# Antibody mutations at the surface of a VOC domain-containing protein

A glutamate projects from a helix of the target, a VOC domain-containing protein, and pairs with two positive side chains of the starting antibody Fv. Around it, the site takes in a second helical segment and the adjoining loops. All structures and binding effects here are computed estimates that still need testing in the laboratory.

Target sequence: MVVHTILYVADQKKSRDFYGALLGLDPVLDVPGMTEFKLSESHTLGLMPEAGIKRLLGDKIADPTKTNGIARAELYLHVENPDTMFAEALQLGARELSPVLERNWGDRAGYVLDFDGHVLAFSS

Starting Fv: VH: QVQLVQSGAEVKKPGASVKVSCKASGYLFGYRRYNWMRQAPGQGLEWMGWILAAIDAITYADKFQGRVTFTLDTSISTAYMELSRLRSDDTAVYYCARKDVGMNTPLKVYWGQGTLVTVSS VL: DVVMTQSPLSLPVTLGQPASISCRSSQSLELSPGINLLHWYLQKPGQSPQLLIYLASNRASGVPDRFSGSGSGTDFTLKISRVEAEDVGVYYCMQTNHDPYTFGQGTKLEIK

Here is the predicted structure of the unmutated complex.
């Protein structure tokens, strides 16, 4: 099975540049309406303009451009060095939500918020 | 493996310009921050600025603003630093350096071998 | 600009003995609690600088465990538990928390 996680973003180019620099990846697809990064053989991260998904789904979806960025999901990324990725995310303009700390479920993890309100966790 | 190979030594007269190249070999030129530093003979390291290829983001240290230009040619994986209106105190070894950060990679910093630029009359 | 002040600037050490280098910044280097954007480099004679320590206390790949870094905020220390002949060179601290990025003046380590 292959999984695509698609984030709805206000500015496709800005989000592409953020995730490309943060993940250390070139996109495997980058066209108007979709940017994709291959996270693993079975998982692709996609970035889609908010207007594009609203146009596709019409009246049955609330307009993503009118949300106040209340988070409903997160990308919990198991990485070799969460301190380095957390620091890079902040320097690229993400907002700190919680420092990199030992967590009571056994991981060491830190949390940031991207430009569109998507939560990213960096864990080891 | 990433290797950064810089162009050869240059001798310039005051008032001229120099363009130093930094070619990345190995994997991905991509979304990496390329830093430029210099080191005058017998002196410490001085940061000149950085360029991030993917977002056309460039920062020049204020000391060099107006005299230095960073550019990239992604088709040949090469970063460039051009310094104009050269003075004798621009004599230095110029370095490019690339920081790699990523999901499955410990932080690494790769340095070019350095390019000696000598400015003399 | 953030001023990075190293001490000492010249460090003669007997082979096999410990060494310690201080780095003080004019502004805090703490990006987030527990994360300080302070790095240590070694430049061996005739070579490009090489990363030793990143984020104040993390050893870079291939760096022997006799090297350690500590400190936070404005005060940082690099320690070598037992100096070897290959450790000769100039040590620089570097901050990347503030534009422009700045280096300390360098500490020249020599075997006496």
């Amino acid at each position: 099975m292959v999984v695509h996680t698609i984030l709805y973003v206000a500015d496709q180019k800005k989000s592409r540049d953020f995730y490309g620099a943060l993940l250390g990846l070139d996109p495997v697809l980058d066209v108007p309406g979709m940017t994709e990064f291959k996270l693993s053989e079975s998982h692709t991260l996609g970035l889609m303009p908010e207007a594009g998904i609203k146009r596709l789904l019409g009246d049955k979806i609330a307009d993503p451009t009118k949300t106040n960025g209340i988070a409903r999901a997160e990308l919990y990324l198991h990485v070799e060095n969460p301190d380095t990725m957390f620091a890079e995310a902040l320097q690229l303009g993400a907002r700190e939500l919680s420092p990199v700390l030992e967590r009571n479920w056994g991981d060491r993890a830190g949390y940031v918020l991207d430009f569109d309100g998507h939560v990213l966790a960096f864990s080891s | 493996q990433v290797q950064l190979v810089q162009s050869g030594a240059e001798v310039k007269k005051p008032g001229a310009s120099v363009k130093v190249s930094c070619k990345a070999s190995g994997y991905l030129f991509g979304y990496r921050r390329y830093n430029w530093m210099r080191q005058a003979p017998g002196q410490g390291l001085e940061w000149m600025g950085w360029i991030l290829a993917a977002i056309d983001a460039i920062t020049y240290a204020d000391k060099f603003q107006g005299r230095v230009t960073f550019t990239l040619d992604t088709s040949i994986s090469t970063a460039y630093m051009e310094l104009s209106r050269l003075r004798s105190d621009d004599t230095a070894v110029y370095y490019c350096a690339r920081k790699d950060v990523g999901m499955n990679t410990p932080l690494k910093v790769y340095w070019g071998q350095g390019t000696l630029v000598t400015v003399s009359s | 600009d953030v001023v990075m002040t190293q001490s000492p600037l010249s460090l003669p050490v007997t082979l096999g003995q410990p060494a310690s280098i201080s780095c003080r910044s004019s502004q805090s280097l703490e990006l987030s609690p527990g994360i300080n954007l302070l790095h240590w480099y070694l430049q061996k004679p005739g070579q490009s600088p090489q990363l030793l320590i990143y984020l104040a206390s993390n050893r870079a790949s291939g760096v022997p465990d006799r090297f350690s870094g500590s400190g936070s905020g404005t005060d940082f220390t690099l320690k070598i538990s037992r100096v070897e002949a290959e450790d000769v060179g100039v040590y620089y601290c570097m901050q990347t928390n503030h534009d422009p990025y700045t280096f300390g003046q360098g500490t020249k380590l020599e075997i006496k």

Numbering is sequential along each chain. Antibody residues are marked heavy or light, and all others belong to the target. Each design is made from, and compared with, the best one so far, called the template.

## Design 1: heavy M103F

Heavy Met103, in CDR-H3, rests against Leu23, Leu39 and Met85. Is the effect of M103F on affinity enhancing, neutral or detrimental?

Result: Neutral, by prediction, so the template stays. Phenylalanine keeps those contacts, adds Leu25 and Val79, and forms a backbone-to-backbone hydrogen bond with Leu23. The ring appears to fit this hydrophobic patch, yet touching more of it brings no clear benefit.

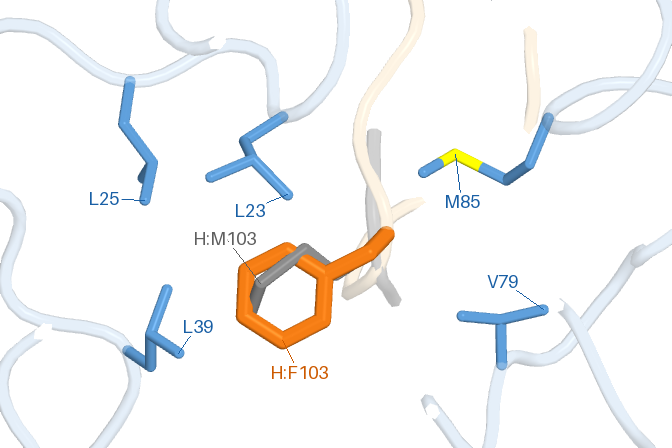
Heavy M103F beside Leu23, Leu39 and Met85, with the old side chain gray, the new one orange and target residues blue. Each close-up shows one of several predicted models, with close polar atoms joined by dashes; the text counts only contacts that most of the models share.

## Design 2: light S32H

Light Ser32, in CDR-L1, touches Phe86 and hydrogen-bonds to Glu96. Could S32H strengthen binding?

Result: No, predicted binding falls sharply, and serine stays. The complex cannot be modelled reliably, so the new contacts are unknown. A ring may be too bulky where a small hydroxyl group reaches Glu96.

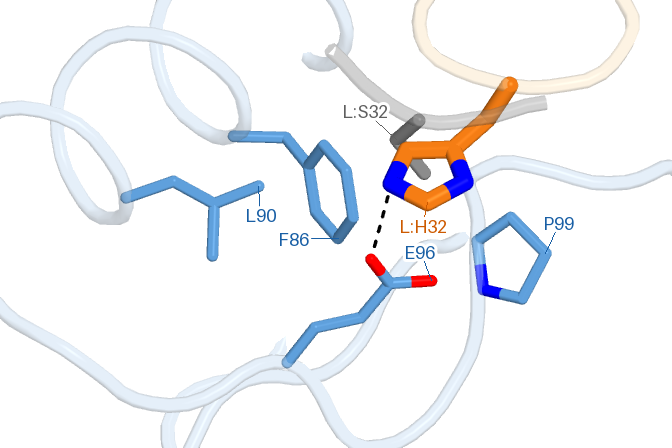
Light S32H with Phe86, Leu90, Glu96 and Pro99.

## Design 3: heavy M103I

The template still has heavy Met103 against Leu23, Leu39 and Met85. Does M103I reduce affinity?

Result: No, it raises predicted affinity, and this design becomes the template. Isoleucine touches Leu23 and makes the backbone hydrogen bond to it, while heavy Val101 loses contact with Thr84. Phenylalanine forms the same bond without a gain, so contacts alone do not explain the improvement. A compact, branched side chain may steady the loop.

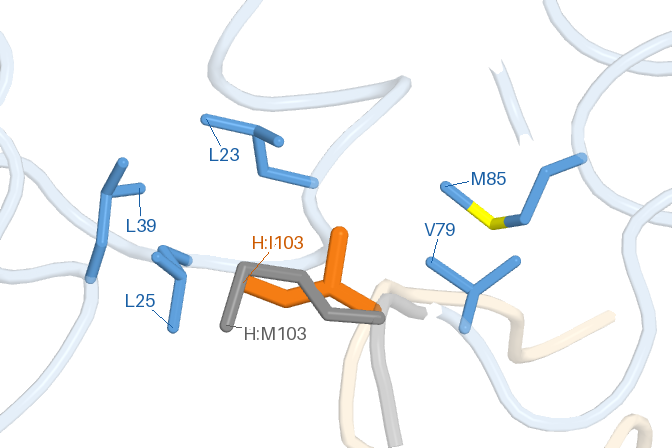
Heavy M103I near Leu23, Leu39 and Met85.

## Design 4: heavy Y31R

Heavy Tyr31, in CDR-H1, lies against Gly20, Asp26 and Pro27. Does the Y31R variant gain or lose affinity?

Result: It loses affinity in the model and is set aside. Arginine keeps Gly20 and forms salt bridges with Asp17 and Asp26, but leaves Pro27 and comes close to positively charged Arg16. Repulsion and lost ring packing probably outweigh the new charge pairs.

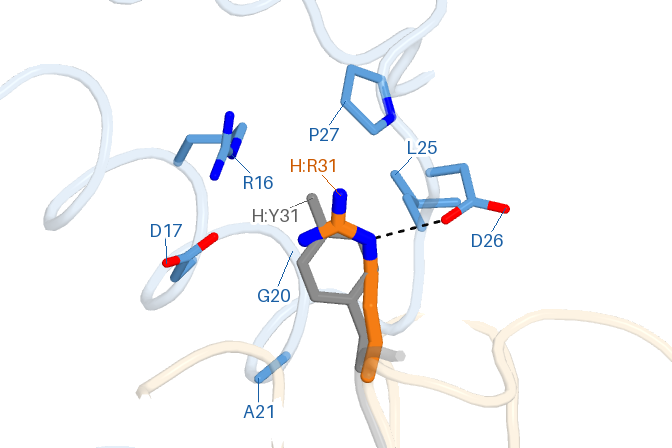
Heavy Y31R among Arg16, Asp17, Gly20, Asp26 and Pro27.

## Design 5: heavy Y31D/K99Y and light S32N

Heavy Tyr31 covers Gly20, Asp26 and Pro27, heavy Lys99 in CDR-H3 forms a salt bridge with Glu88, and light Ser32 meets Phe86 and Glu96. What happens to binding with heavy Y31D/K99Y and light S32N?

Result: Predicted binding decreases greatly, and the template stands. No dependable structure emerges. Losing the salt bridge, placing an acid near Asp26 and crowding the serine's site are all plausible causes that cannot be separated here.

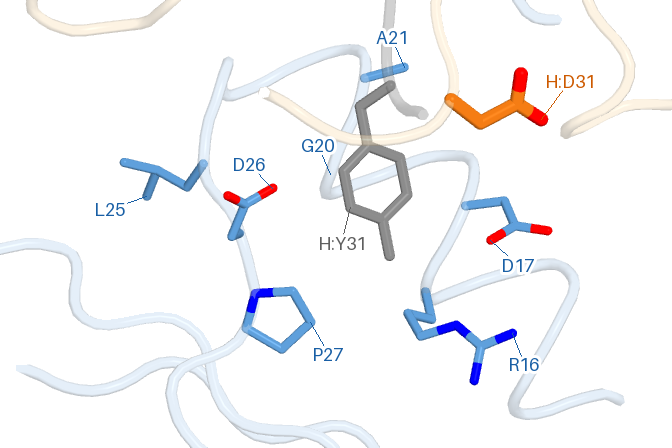
Heavy Y31D with Gly20, Asp26 and Pro27.

## Design 6: light N58Y

Light Asn58, in CDR-L2, hydrogen-bonds to Asn81. Is N58Y enhancing, neutral or detrimental?

Result: Enhancing, by prediction, and the mutation joins the template. Tyrosine lies against Asn81 and Asp83 and hydrogen-bonds to Asp83. Elsewhere, heavy Leu28 leaves Asp26, and light Tyr54 loses its hydrogen bond to Asn81. A broad ring with a polar tip seems to more than repay those losses.

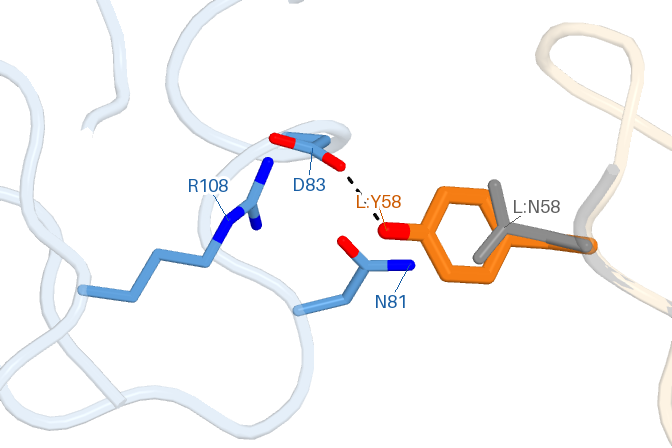
Light N58Y beside Asn81, Asp83 and Arg108.

## Design 7: heavy A54K

Heavy Ala54, in CDR-H2, touches Asp17. Could A54K boost binding?

Result: No, binding is expected to stay about level, and alanine remains. Lysine trades the Asp17 contact for a salt bridge with Asp26. Surface charge pairs often yield little because both partners must shed water, which may be the case here.

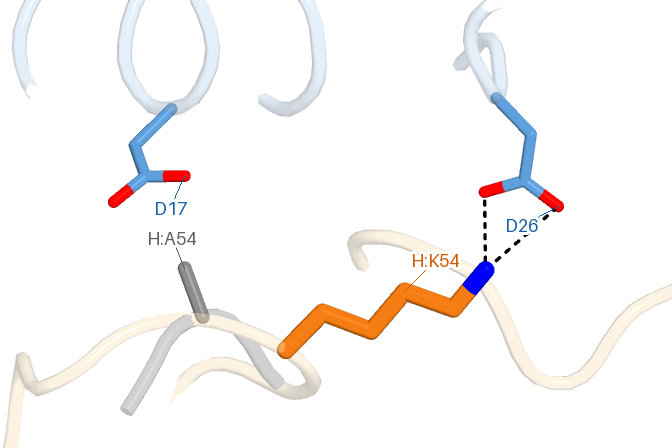
Heavy A54K with Asp17 and Asp26.

## Design 8: heavy D56N

Heavy Asp56, also in CDR-H2, forms a salt bridge with Lys13. Does D56N reduce affinity?

Result: No, computed affinity stays much as it is, and the template is unchanged. The neutral asparagine has no lasting contact with the target, which suggests that this salt bridge contributes little.

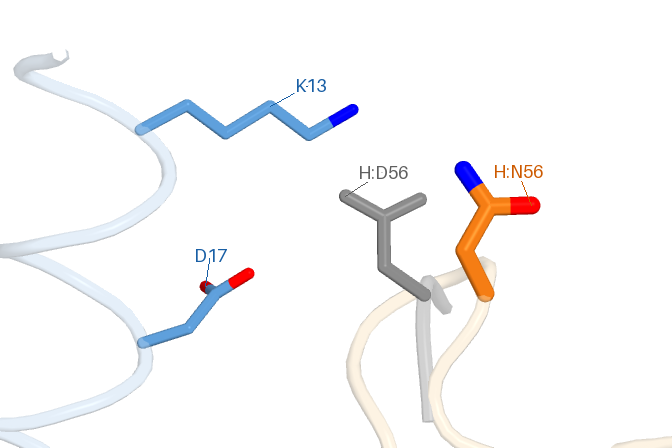
Heavy D56N with Lys13 and Asp17.

## Design 9: heavy I55M/L107Y and light N97L

In the template, heavy Ile55 (CDR-H2) and light Asn97 (CDR-L3) have no persistent target contacts, while heavy Leu107 (CDR-H3) touches Thr84. Does a variant with heavy I55M/L107Y and light N97L gain or lose affinity?

Result: It gains predicted affinity, and all three mutations enter the template. Heavy Met55 contacts Asp17, Phe18, Leu92 and Phe115, and its backbone hydrogen-bonds to Asp17. Heavy Tyr107 keeps Thr84, and light Leu97 finds no regular partner. Heavy Leu28 also regains Asp26, and light Tyr54 meets Thr84. A flexible methionine reaching hydrophobic residues is an appealing explanation, but none of these mutations is tested alone.

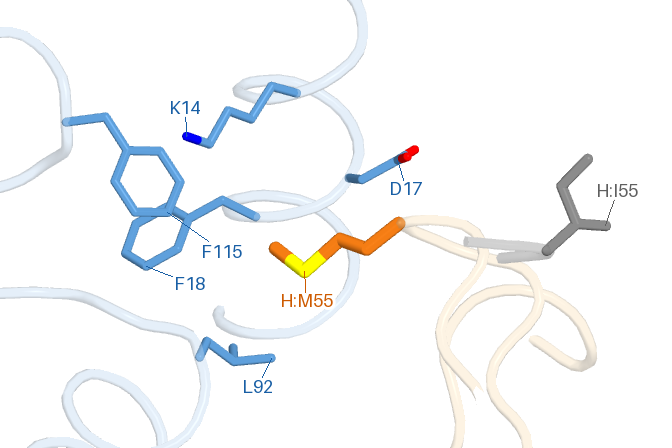
Heavy I55M near Asp17, Phe18, Leu92 and Phe115, with the old binder overlaid on the new pose.

## Design 10: heavy R32K/M55D and light Y101E

Heavy Arg32 (CDR-H1) hydrogen-bonds to the Ala21 backbone, heavy Met55 contacts Asp17, Phe18, Leu92 and Phe115, and light Tyr101 (CDR-L3) grazes Gln91. What happens to binding with heavy R32K/M55D and light Y101E?

Result: Modelled binding decreases, and none is kept. Heavy Lys32 only brushes Gly24, heavy Asp55 just reaches Lys13, and light Glu101 holds no contact. Heavy Tyr31 gains a hydrogen bond to Arg16, but other residues lose packing at Gly24 and Thr84. Aspartate probably suits the hydrophobic patch poorly, though the other mutations may share the blame.

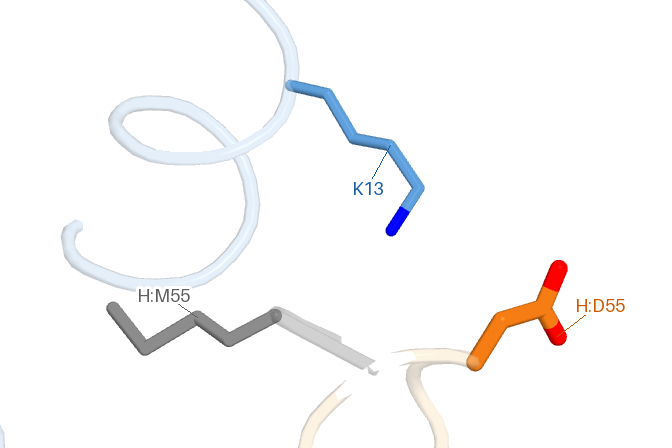
Heavy M55D with Lys13, the old binder superimposed on the new pose.

## Design 11: heavy I103Y and light P33L/L37R

Heavy Ile103 touches Leu23 and bonds to its backbone. In CDR-L1, light Pro33 meets Pro99 and light Leu37 meets Gln91. Does combining heavy I103Y with light P33L/L37R reduce affinity?

Result: Yes, it lowers predicted affinity, so the template stays. All three positions keep their partners. Heavy Tyr103 adds Val79, light Arg37 hydrogen-bonds to the Ala87 backbone, and heavy Arg33 gains bonds to Glu88 and Gln91, while heavy Leu28 loses Asp26. These mostly added contacts do not account for the decline.

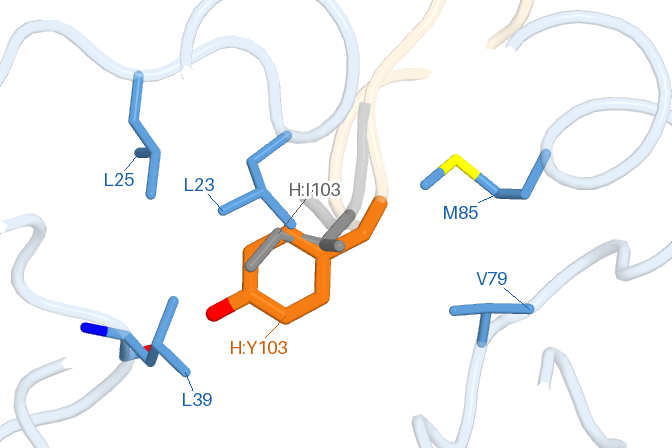
Heavy I103Y near Leu23, Val79 and Met85.

## Design 12: heavy V101L

Heavy Val101, in CDR-H3, sits against Thr84 and Glu88. Is V101L enhancing, neutral or detrimental?

Result: Neutral in the model, and valine is retained. Leucine adds Met85, and heavy Ile103 reaches Leu25 and Leu39. However, heavy Arg32 loses its Ala21 bond and heavy Met55 loses Leu92, so gains and losses may cancel.

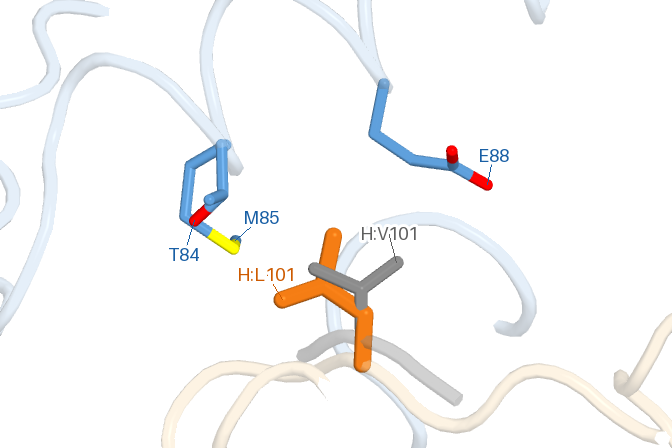
Heavy V101L beside Thr84, Met85 and Glu88.

## Design 13: heavy R32S/R33Q and light Y58F

Heavy Arg32 and heavy Arg33 hydrogen-bond to the backbones of Ala21 and Gln91, respectively. Light Tyr58 touches Asn81 and bonds to Asp83. Could heavy R32S/R33Q with light Y58F boost binding?

Result: No, binding is predicted to weaken, and the design is dropped. Both shortened heavy side chains lose their hold on the target. Light Phe58 keeps the ring contacts but lacks the hydroxyl that bonds to Asp83. Heavy Asp56 also approaches like-charged Asp17, and some packing at Leu92 and Thr84 disappears. The missing hydrogen bonds likely matter, though their individual shares are unknown.

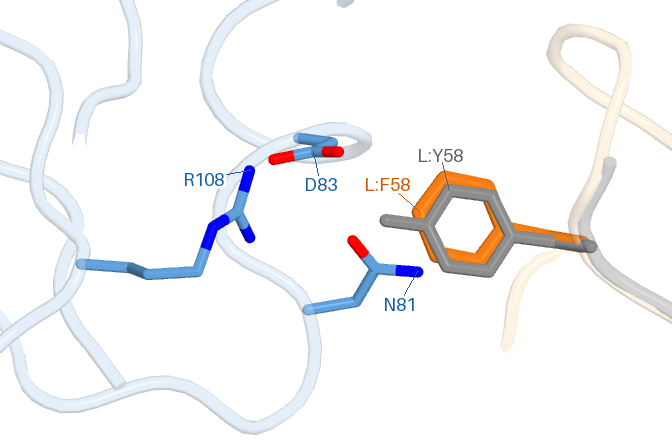
Light Y58F with Asn81, Asp83 and Arg108.

## Design 14: light L31W

Light Leu31, in CDR-L1, rests on the helix at Ala87 and Leu90. Does the L31W variant gain or lose affinity?

Result: It loses a great deal of predicted affinity, and leucine stays. Tryptophan keeps both contacts and adds Gln91, which also gains hydrogen bonds from heavy Arg33 and light Tyr101. Light Tyr54 loses Thr84. The contacts do not explain so large a drop, though the bulky ring may strain the fit.

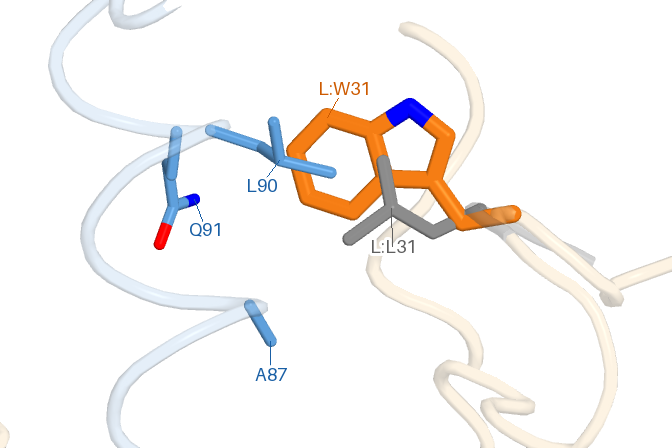
Light L31W against Ala87, Leu90 and Gln91.

## Design 15: heavy G102R

Heavy Gly102, in CDR-H3, skims Leu22, Leu23, Gly24 and Met85. What happens to binding with G102R?

Result: Computed binding decreases steeply, and glycine stays. Arginine touches Gly24 and hydrogen-bonds to its backbone. Neighbouring heavy Ile103 loses both its packing and its backbone bond with Leu23, meeting Val79 and Met85 instead, and heavy Leu28 leaves Asp26. Having no side chain probably lets glycine bring this loop close to the target.

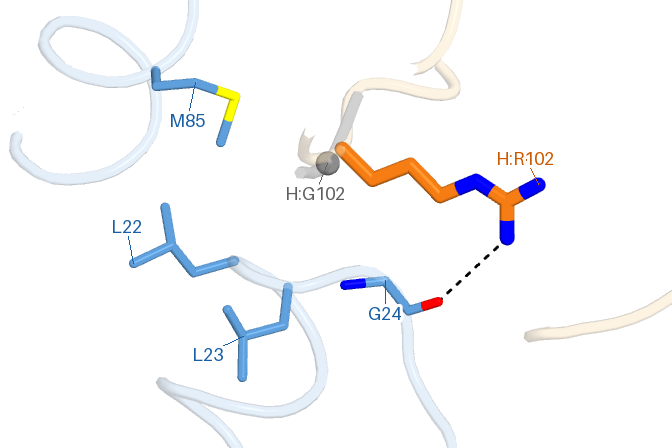
Heavy G102R near Leu22, Leu23, Gly24 and Met85.

## What this target wants from a binder

The best overall is design 9, which carries heavy I55M/M103I/L107Y and light N58Y/N97L and is predicted to bind far better than the starting Fv.

Final Fv: VH: QVQLVQSGAEVKKPGASVKVSCKASGYLFGYRRYNWMRQAPGQGLEWMGWILAAMDAITYADKFQGRVTFTLDTSISTAYMELSRLRSDDTAVYYCARKDVGINTPYKVYWGQGTLVTVSS VL: DVVMTQSPLSLPVTLGQPASISCRSSQSLELSPGINLLHWYLQKPGQSPQLLIYLASYRASGVPDRFSGSGSGTDFTLKISRVEAEDVGVYYCMQTLHDPYTFGQGTKLEIK

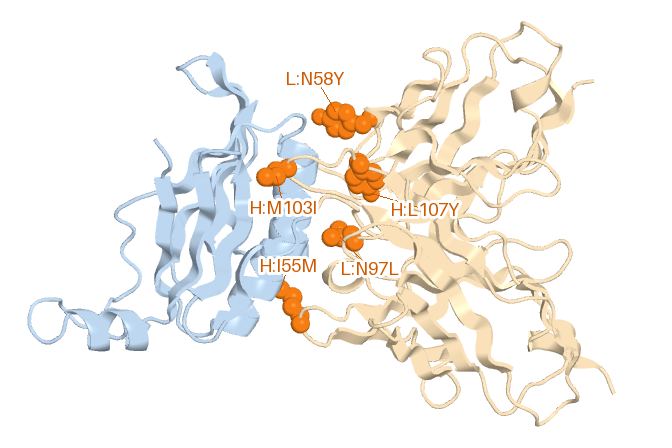
The final complex, with the target pale blue, the binder pale orange and side chains that differ from the start as orange spheres.

On the heavy chain, the predictions favor glycine at 102 and isoleucine at 103, beside Leu23, and tyrosine at 31, over Gly20 and Pro27. Methionine at heavy 55 near Phe18, arginines at heavy 32 and 33, and lysine at heavy 99 opposite Glu88 also appear useful, although that evidence comes only from combined mutations.

On the light chain, they favor a moderate hydrophobic side chain, leucine, at 31 against Ala87 and Leu90, a small serine at 32 bonding to Glu96, and tyrosine at 58 against Asn81 and Asp83.

The models see little benefit in enlarging heavy Val101 or in salt bridges from heavy 54 and 56. They argue against a charge at heavy 31, and strongly against bulk at heavy 102, light 31 and light 32. They favor side chains that fit the available space over those that simply touch more of the target.